# Reading a Binding Site Around a Tryptophan

Let us begin with a tryptophan. It sits in a loop of our target, dihydrofolate reductase from Porphyromonas, offering a broad, greasy ring beside an acidic neighbor and a nearby proline. What should a small protein place against it, and against the surfaces on either side? Both the structures and the verdicts below are computed, drawn from a model's judgment of the interface, and none has been measured.

Target sequence: MLKSIIVATDEHGAIGRNNTLMWHLRDDLKRFKELTTGHTIVMGRNTFNSLPNGPLPNRVNVVISSTIKEKEGIICFDTFEKASHYIEAQGEDELFIIGGGKLYGSTLDEADKLYLTVVHHSFPDADTFFPDWDPRNWDVLKIKHCQANEQNEYDSTFYELRRKKI

Starting binder sequence: MKKYNKKYAEKILELILMELKFNGKEGDEEELRKMLKAYGLSEEEREVFIKLFRKYYAEKKNYR

Co-folded model of the target and the binder:
């Protein structure tokens, strides 16, 4: 089973402020939906609580938290390790870690793939950041540039990356 | 305000270098300058990255 991270950052690694995004990028949201639909998404409590309509449809929603009790539409585990073992036993071929910063930090070292969008802007008031990582340990599988327009506030570049085997 | 991490800006440069290679424009300084401008980096950051780029490709020519 592949363990994949999907994330959008600014030019300095910022991923959020007050549990919200600092940008609106319709095409990035559409790509997120296309990549994750039919798969298992894994998130922390704060990311789950930020979802305006609760669990995302057409995806298995897994929340990592020691404090959230059983709730309709989600599956809860107190560790990523327990969640990962359960998800693999269900026959999933690729799980998607969707945030937030604490979960990215604890899972990055075991991630096989990184779906990264770099927003071409700097947000100095951000309070949440993607963990330290070394791009030289990753191979590029795909790159797509997206120009700003009426539905996408900023230029951005999408990278599909795979961790080098050695 | 959170401090900007200059070390993270260097990670963005590594991604840009990987992109140049992926698109068959490895070593193309003119294309690098266009990409750095599009990334919204400061003028100081861009000049640092251009110097690193020149050093990197000077070293690579010696190892071909």
């Amino acid at each position: 089973m592949l363990k994949s991270i999907i994330v959008a950052t600014d030019e300095h690694g910022a991923i959020g402020r007050n549990n919200t995004l600092m940008w609106h990028l319709r095409d990035d949201l559409k790509r997120f939906k296309e990549l994750t639909t039919g798969h298992t998404i894994v998130m922390g409590r704060n990311t789950f609580n930020s979802l305006p309509n609760g669990p995302l449809p057409n995806r298995v929603n897994v929340v990592i938290s020691s404090t959230i009790k059983e709730k309709e539409g989600i599956i809860c585990f107190d560790t990523f390790e327990k969640a990962s073992h359960y998800i693999e036993a269900q026959g999933e071929d690729e799980l998607f870690i969707i945030g937030g910063g604490k979960l990215y930090g604890s899972t990055l070292d075991e991630a096989d793939k990184l779906y990264l969008t770099v927003v071409h802007h700097s947000f100095p008031d951000a309070d949440t950041f993607f963990p330290d990582w070394d791009p030289r340990n990753w191979d590029v599988l795909k790159i797509k540039h997206c120009q700003a327009n009426e539905q996408n506030e900023y230029d951005s570049t999408f990278y599909e990356l795979r961790r080098k085997k050695i | 305000m959170k401090k900007y991490n200059k070390k993270y800006a260097e990670k963005i440069l590594e991604l840009i270098l990987m992109e140049l290679k992926f698109n068959g424009k490895e070593g193309d300084e003119e294309e690098l300058r266009k990409m750095l401008k599009a990334y919204g980096l400061s003028e100081e950051e861009r000049e640092v990255f251009i110097k690193l780029f020149r050093k990197y490709y000077a070293e690579k020519k010696n190892y071909r």

The tryptophan is Trp133 of the target, with Asp132 and Pro135 close by. Around it lie three histidines (His12, His120 and His145), the acidic Glu11, and strand residues such as Val140 and Ile143. The binder, a minibinder of 64 residues, lays its helix 1 along much of this surface. Its Leu15 packs on Trp133 and Tyr159, while its Lys11 pairs with Asp132. Helix 2 reaches His120. We change the binder step by step, always judging against the current lead.

## The His145 strand and the His12 loop

Real talk: are Glu19 to Met and Tyr39 to Ser, made together, bad news for binding? Yes, binding is predicted to suffer. In the starting design, Glu19 on helix 1 packs on the target's Ile143 and hydrogen-bonds to His145 and Tyr159. Tyr39 on helix 2 packs on His120 and also hydrogen-bonds to Tyr159. The variant's own contacts can't be read reliably. Perhaps the loss of a charge and of a ring both matter, but the pair cannot say which matters more. The starting design remains the lead.

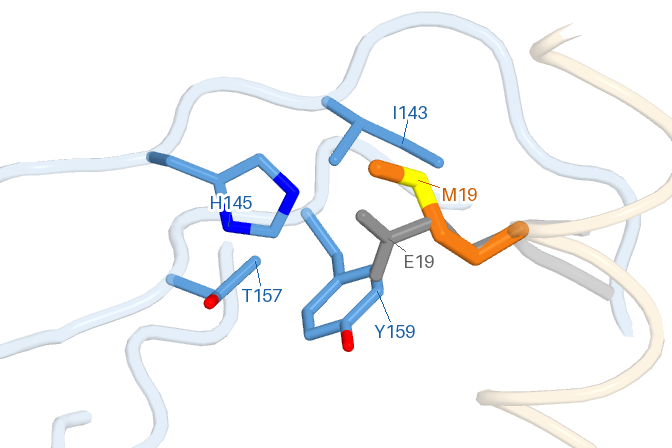
Close-up of Glu19 to Met, laid onto the earlier design's pose, with the old side chain gray, the new one orange, and the target's Ile143, His145, Thr157 and Tyr159 blue. These views use one predicted model apiece and draw its polar contacts as dashes; the description keeps to bonds found in a majority of the models.

If Tyr8 to Glu and Phe22 to Tyr were made, would binding to the target suffer? No, it is predicted to improve. Both residues are on helix 1. Tyr8 packs on Glu11, His12 and Gly13; Glu8 keeps only His12, but adds a hydrogen bond to it. Tyr22 still packs on Val140 and Ile143, exchanging Leu141 for Lys142. The pose also shifts, and the binder's Tyr4 gains a hydrogen bond to Glu11. An acid beside a histidine is a plausible part of the gain, though the credit is shared. Both substitutions carry forward.

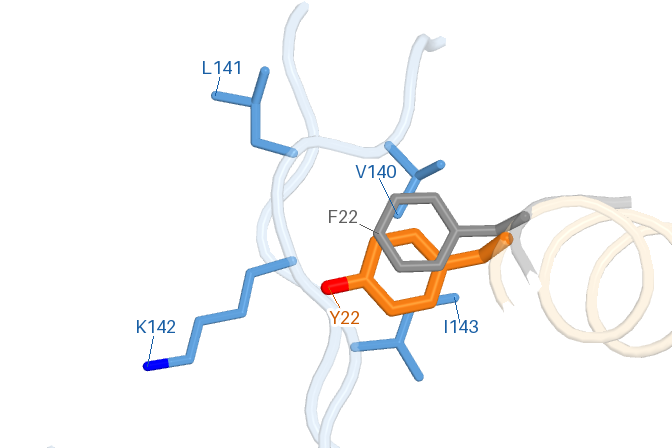
Close-up of Phe22 to Tyr, with the target's Val140, Leu141, Lys142 and Ile143.

How would you describe the variant with Lys7 to Asp and Glu8 to Arg, compared with the current lead? It fares worse, by prediction. In the lead, Lys7 on helix 1 forms a salt bridge with the target's Asp132, and Glu8 hydrogen-bonds to His12. The variant settles into no dependable arrangement. Charge offers a likely reason: Asp7 would face another acid. The lead is unchanged.

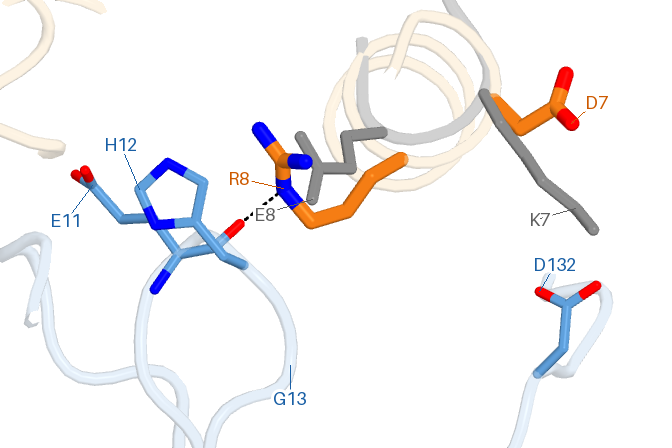
Close-up of Glu8 to Arg and Lys7 to Asp, with the target's Glu11, His12, Gly13 and Asp132.

## The Trp133 loop and its surroundings

Are Lys7 to Leu and Leu15 to Ile bad news for binding? Yes, very bad: predicted binding drops sharply. Lys7 gives up the charge that pairs with Asp132. Leu15, in the middle of helix 1, packs on Trp133, Pro135 and Tyr159, and isoleucine is just as greasy but differently branched. Shape may therefore matter here, yet the lost charge is an equal suspect, and the variant's contacts are too uncertain to settle it. The lead stays.

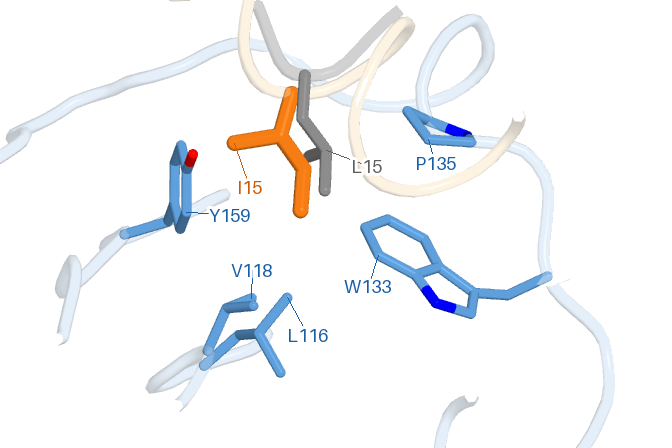
Close-up of Leu15 to Ile, laid onto the earlier design's pose, with the target's Leu116, Val118, Trp133, Pro135 and Tyr159.

If Tyr4 to Arg and Glu19 to Asp were made, would binding suffer? No, it is expected to hold about steady. Tyr4, in the binder's opening loop, hydrogen-bonds to Glu11 and packs on Glu11 and His12; Arg4 forms a salt bridge with Glu11 and still packs on His12. Asp19 keeps Ile143 and hydrogen-bonds to His145. Meanwhile, Lys11 loses its hydrogen bond to the backbone of Trp133. Gains and losses may simply offset each other. Neither substitution is kept.

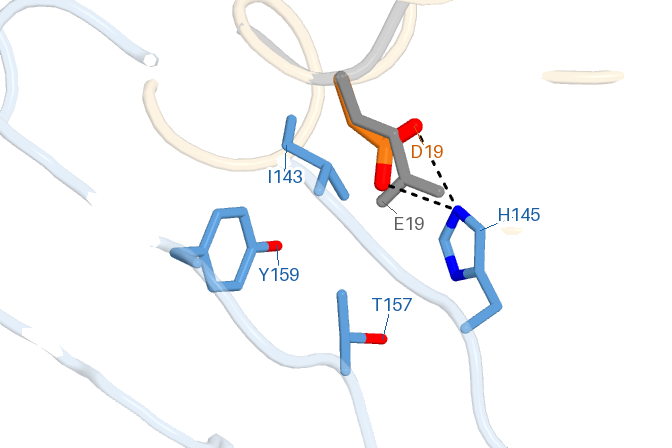
Close-up of Glu19 to Asp, with the target's Ile143, His145, Thr157 and Tyr159.

And the variant with Lys3 to Asn and Glu8 to Thr: how does it fare against the lead? Worse, according to the model. Lys3, in the opening loop, forms a salt bridge with Glu11, and its backbone hydrogen-bonds to His12. Glu8 hydrogen-bonds to His12 as well. Both replacements are uncharged, which may weaken this corner, but no trustworthy new contacts emerge to test the idea. The lead stands.

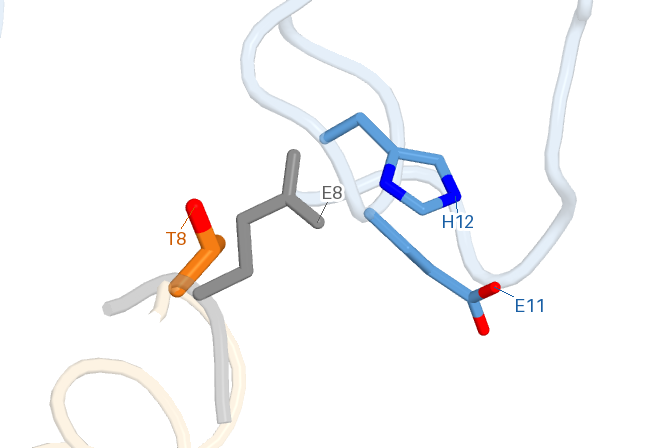
Close-up of Glu8 to Thr, laid onto the earlier design's pose, with the target's Glu11 and His12.

Now a single substitution: is Leu15 to Tyr, on its own, bad news for binding? Yes, and the predicted loss is large. Leucine's packing on Trp133, Pro135 and Tyr159 gives way to an interface the model cannot place with confidence. With nothing else altered, the loss belongs to this position. Tyrosine is bulkier and more polar, and either trait could be the trouble. Leu15 stays in the lead.

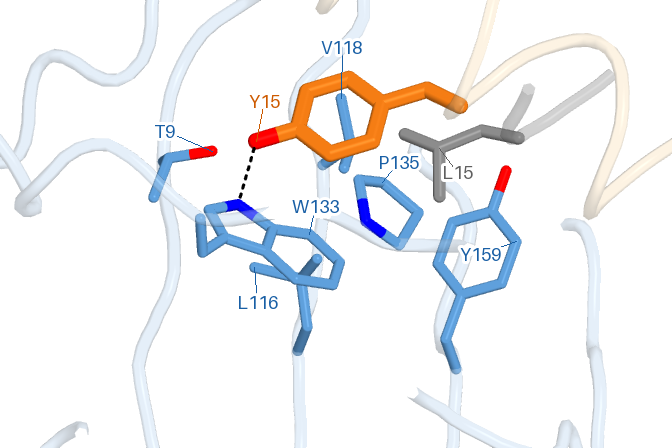
Close-up of Leu15 to Tyr, with the target's Thr9, Leu116, Val118, Trp133, Pro135 and Tyr159.

Suppose the ring has no hydroxyl. If Leu15 to Phe were made with Glu19 to Asp, would binding suffer? Yes, heavily, by prediction. We have seen Glu19 to Asp sit in a roughly neutral pair, so suspicion leans toward Phe15, whose bulk may not suit the place leucine fills. That is suspicion, not proof, since the variant's contacts are again unclear. The lead does not move.

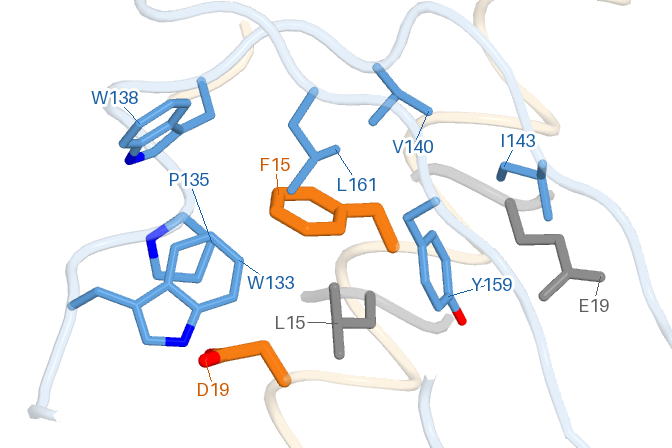
Close-up of Leu15 to Phe and Glu19 to Asp, with the target's Trp133, Pro135, Trp138, Val140, Ile143, Tyr159 and Leu161.

## The His120 side and helix 2

How does the variant with Ala38 to Leu fare against the lead? Better, the model predicts. Ala38, on helix 2, makes only slight contact with His120, His145 and Asp155. Leu38 packs firmly on His120, and Glu19 now packs on His145 too. A larger greasy side chain probably covers surface that alanine leaves open. This substitution was made alone, and it joins the lead.

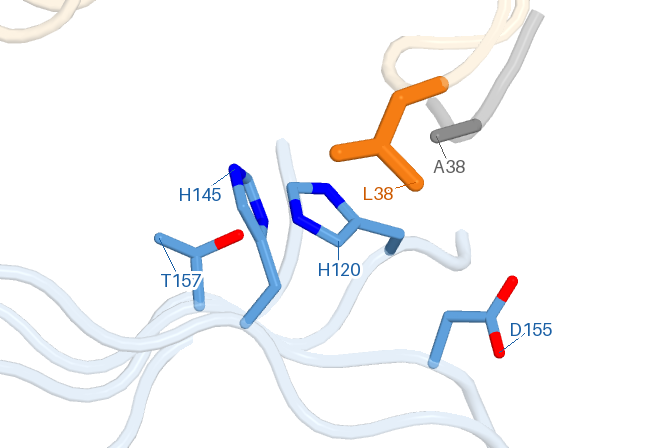
Close-up of Ala38 to Leu, with the target's His120, His145, Asp155 and Thr157.

Real talk again: are Met18 to Leu and Glu19 to Tyr bad news? Yes, predicted binding falls a long way. On helix 1, Met18 packs on Pro135, Val140 and Leu161, while Glu19 packs on Ile143 and His145 and hydrogen-bonds to His145. Tyrosine removes the acid, a reasonable suspect, but the leucine swap cannot be cleared. The new contacts are unresolved, and the lead holds.

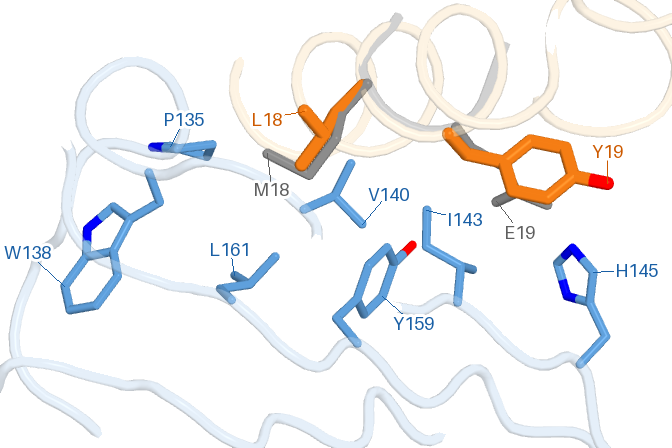
Close-up of Met18 to Leu and Glu19 to Tyr, laid onto the earlier design's pose, with the target's Pro135, Trp138, Val140, Ile143, His145, Tyr159 and Leu161.

If Glu19 to Ala and Leu38 to Trp were made, would binding suffer? Yes, by a wide predicted margin. Alanine gives up the charge that meets His145, and tryptophan is much larger than the leucine packed on His120. Either could do harm, and the model offers no firm pose that would separate them. Glu19 and Leu38 remain.

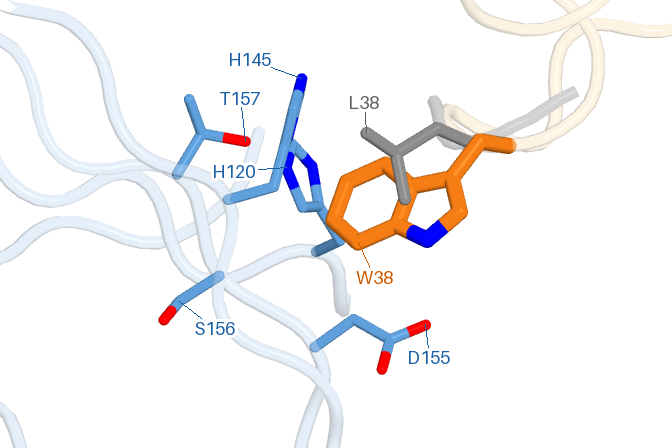
Close-up of Leu38 to Trp, laid onto the earlier design's pose, with the target's His120, His145, Asp155, Ser156 and Thr157.

## Ile143, His145 and the end of helix 1

How does the variant with Lys2 to Met and Glu19 to Asp compare with the current lead? It is predicted to fare better. Position 2, in the opening loop, has no steady target contact before or after. Asp19 keeps its packing on Ile143 and its hydrogen bond to His145, though not its packing on His145. Elsewhere, Met18 trades Leu161 for Trp138, and Met35 on helix 2 picks up His145. These contacts don't clearly explain the gain. Both substitutions carry forward.

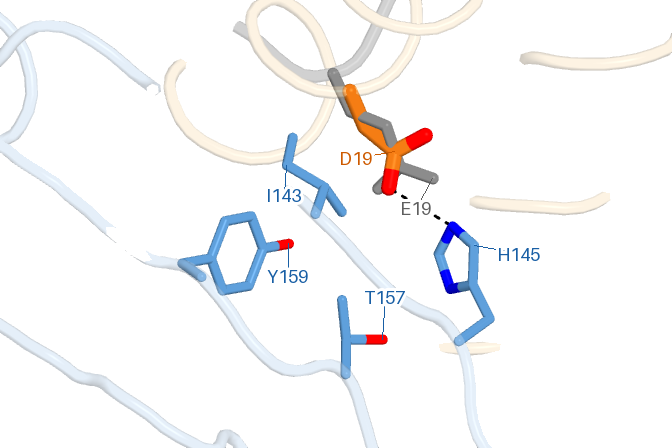
Close-up of Glu19 to Asp, with the target's Ile143, His145, Thr157 and Tyr159.

Are Lys7 to Leu and Glu14 to His bad news for binding? Yes, the model expects it to weaken. Leu7 loses the salt bridge with Asp132 and touches nothing steadily. His14, also on helix 1, packs on Pro135 and Arg136 just as Glu14 does. The missing salt bridge is the likelier cause, though Met35 also loses its packing on His145. Neither change is kept.

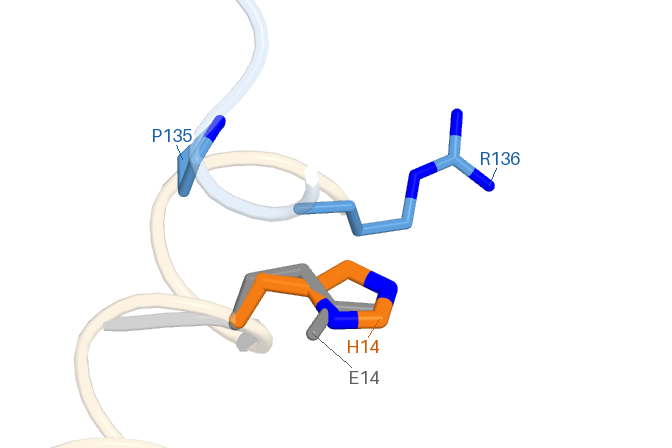
Close-up of Glu14 to His, with the target's Pro135 and Arg136.

If Asp19 to Leu were made by itself, would binding suffer? Yes, badly, by prediction. Asp19 packs on Ile143 and hydrogen-bonds to His145. Leucine might suit the isoleucine, but it cannot make that hydrogen bond, which may be why the modelled interface loses its definition. The aspartate stays.

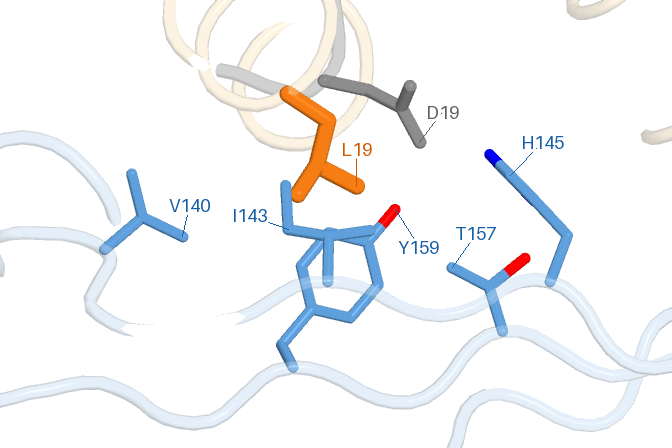
Close-up of Asp19 to Leu, laid onto the earlier design's pose, with the target's Val140, Ile143, His145, Thr157 and Tyr159.

How about Asp19 to Gly with Tyr22 to Gln, measured against the lead? Much worse, the model predicts. Glycine has no side chain to reach His145, and glutamine has no ring to replace the one packed on Val140, Lys142 and Ile143. Both losses are plausible causes, and the pair doesn't divide them. The lead is untouched.

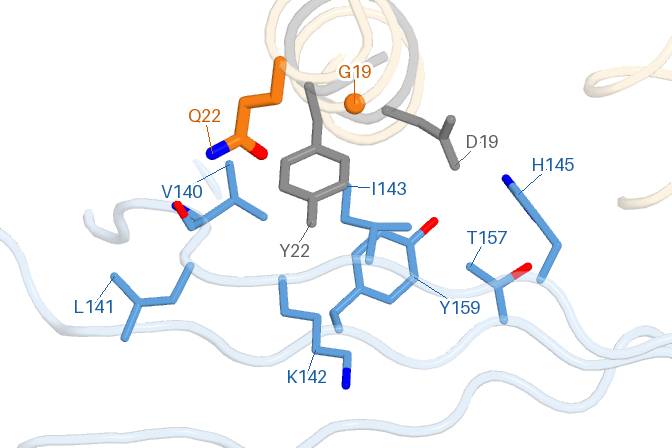
Close-up of Tyr22 to Gln and Asp19 to Gly, laid onto the earlier design's pose, with the target's Val140, Leu141, Lys142, Ile143, His145, Thr157 and Tyr159.

## From the Glu11 corner back to Trp133

Are Lys3 to Ser and Met35 to Leu bad news? No, it's neutral news: predicted binding is about the same. Yet contacts do fade. Lys3 has a salt bridge with Glu11 and a hydrogen bond to Ser122, while Ser3 only grazes His12. Leu35 makes weaker contact with His145 than Met35 does. Perhaps neither position carries much of the predicted binding. The lead keeps Lys3 and Met35.

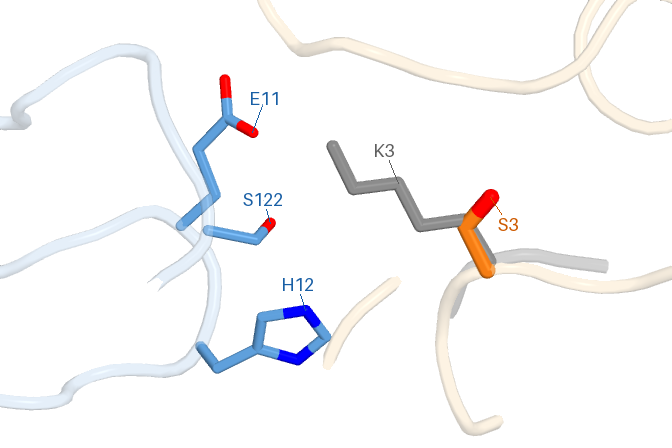
Close-up of Lys3 to Ser, with the target's Glu11, His12 and Ser122.

If Glu14 to His returned, this time with Tyr39 to Trp, would binding suffer? No, it is predicted to improve. His14 again holds Pro135 and Arg136. Trp39 gives up Tyr39's hydrogen bond to Tyr159 but packs on Glu11, Val118 and His120, and Met18 regains Leu161. The broader aromatic surface is a likely contributor, though the two substitutions share the credit. Both enter the lead.

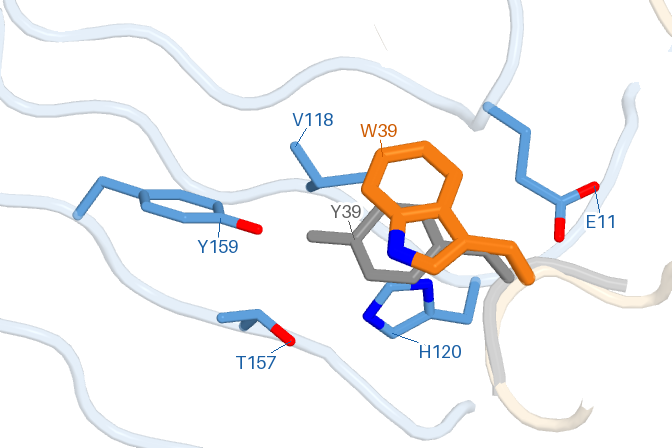
Close-up of Tyr39 to Trp, with the target's Glu11, Val118, His120, Thr157 and Tyr159.

Finally, how does the variant with Lys11 to Arg and Asn23 to Phe fare against the lead? About equally, by prediction. Arg11 still packs on Trp133 and Pro135 but loses Lys11's salt bridge with Asp132. Phe23, near the end of helix 1, packs on Ile143 and His145, where Asn23 had no steady contact. One gain may balance one loss. The lead keeps Lys11 and Asn23.

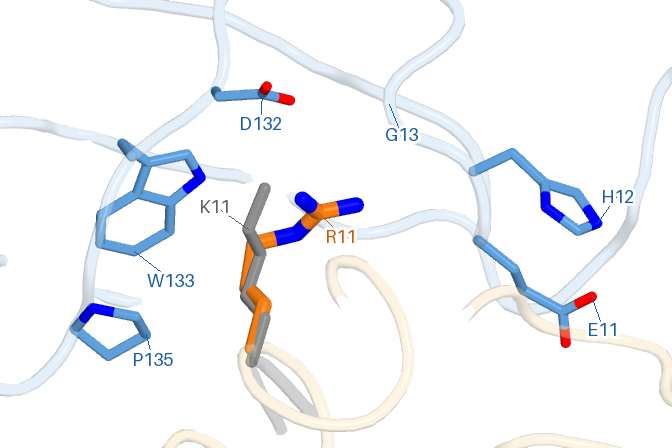
Close-up of Lys11 to Arg, with the target's Glu11, His12, Gly13, Asp132, Trp133 and Pro135.

## The whole interface

So where do we finish? The best design overall is the one that gained His14 and Trp39, on top of Met2, Glu8, Asp19, Tyr22 and Leu38. It is predicted to bind far better than the starting design.

Final binder sequence: MMKYNKKEAEKILHLILMDLKYNGKEGDEEELRKMLKLWGLSEEEREVFIKLFRKYYAEKKNYR

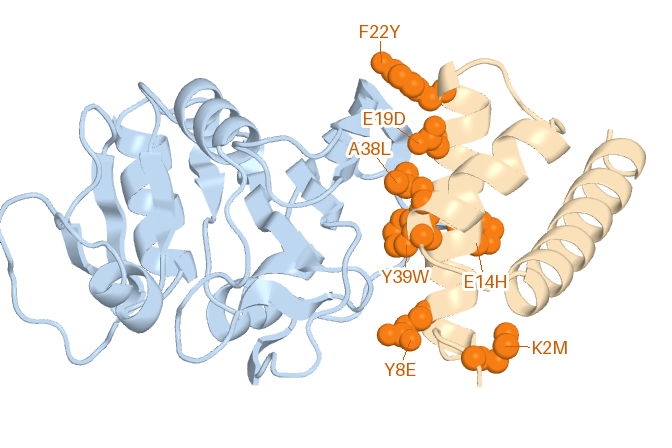
The whole final complex, with the target pale blue, the binder pale orange, and the side chains that differ from the start shown as orange spheres.

## What this target wants from a binder

At Trp133, the predictions favor leucine at position 15. Tyrosine alone does great harm, and isoleucine and phenylalanine fail in pairs. Beside it, position 7 favors lysine to meet Asp132; aspartate and leucine there appear only in weaker pairs.

Near His145, position 19 favors a short acid. Leucine alone is strongly disfavored, and methionine, alanine, tyrosine and glycine all sit in losing pairs. Aspartate appears in the final design, but its advantage over glutamate is never isolated. Position 8 also seems to suit an acid, facing His12, since arginine and threonine both lose in company.

For the greasy surfaces, position 38 favors leucine over alanine, a clean comparison, while tryptophan there loses in a pair. Positions 22 and 39 appear to want aromatic rings: tyrosine against Val140 and Ile143, and tryptophan against Val118 and His120. Methionine at 18 is best left alone, though its only replacement was tested in a pair.

Positions 3, 4, 11 and 35 look more forgiving, each having changed in a pair that held steady, though position 3 also changed in a losing one. The things to avoid, then, are an acid facing Asp132, a lost acid near His145, and a reshaped side chain against Trp133.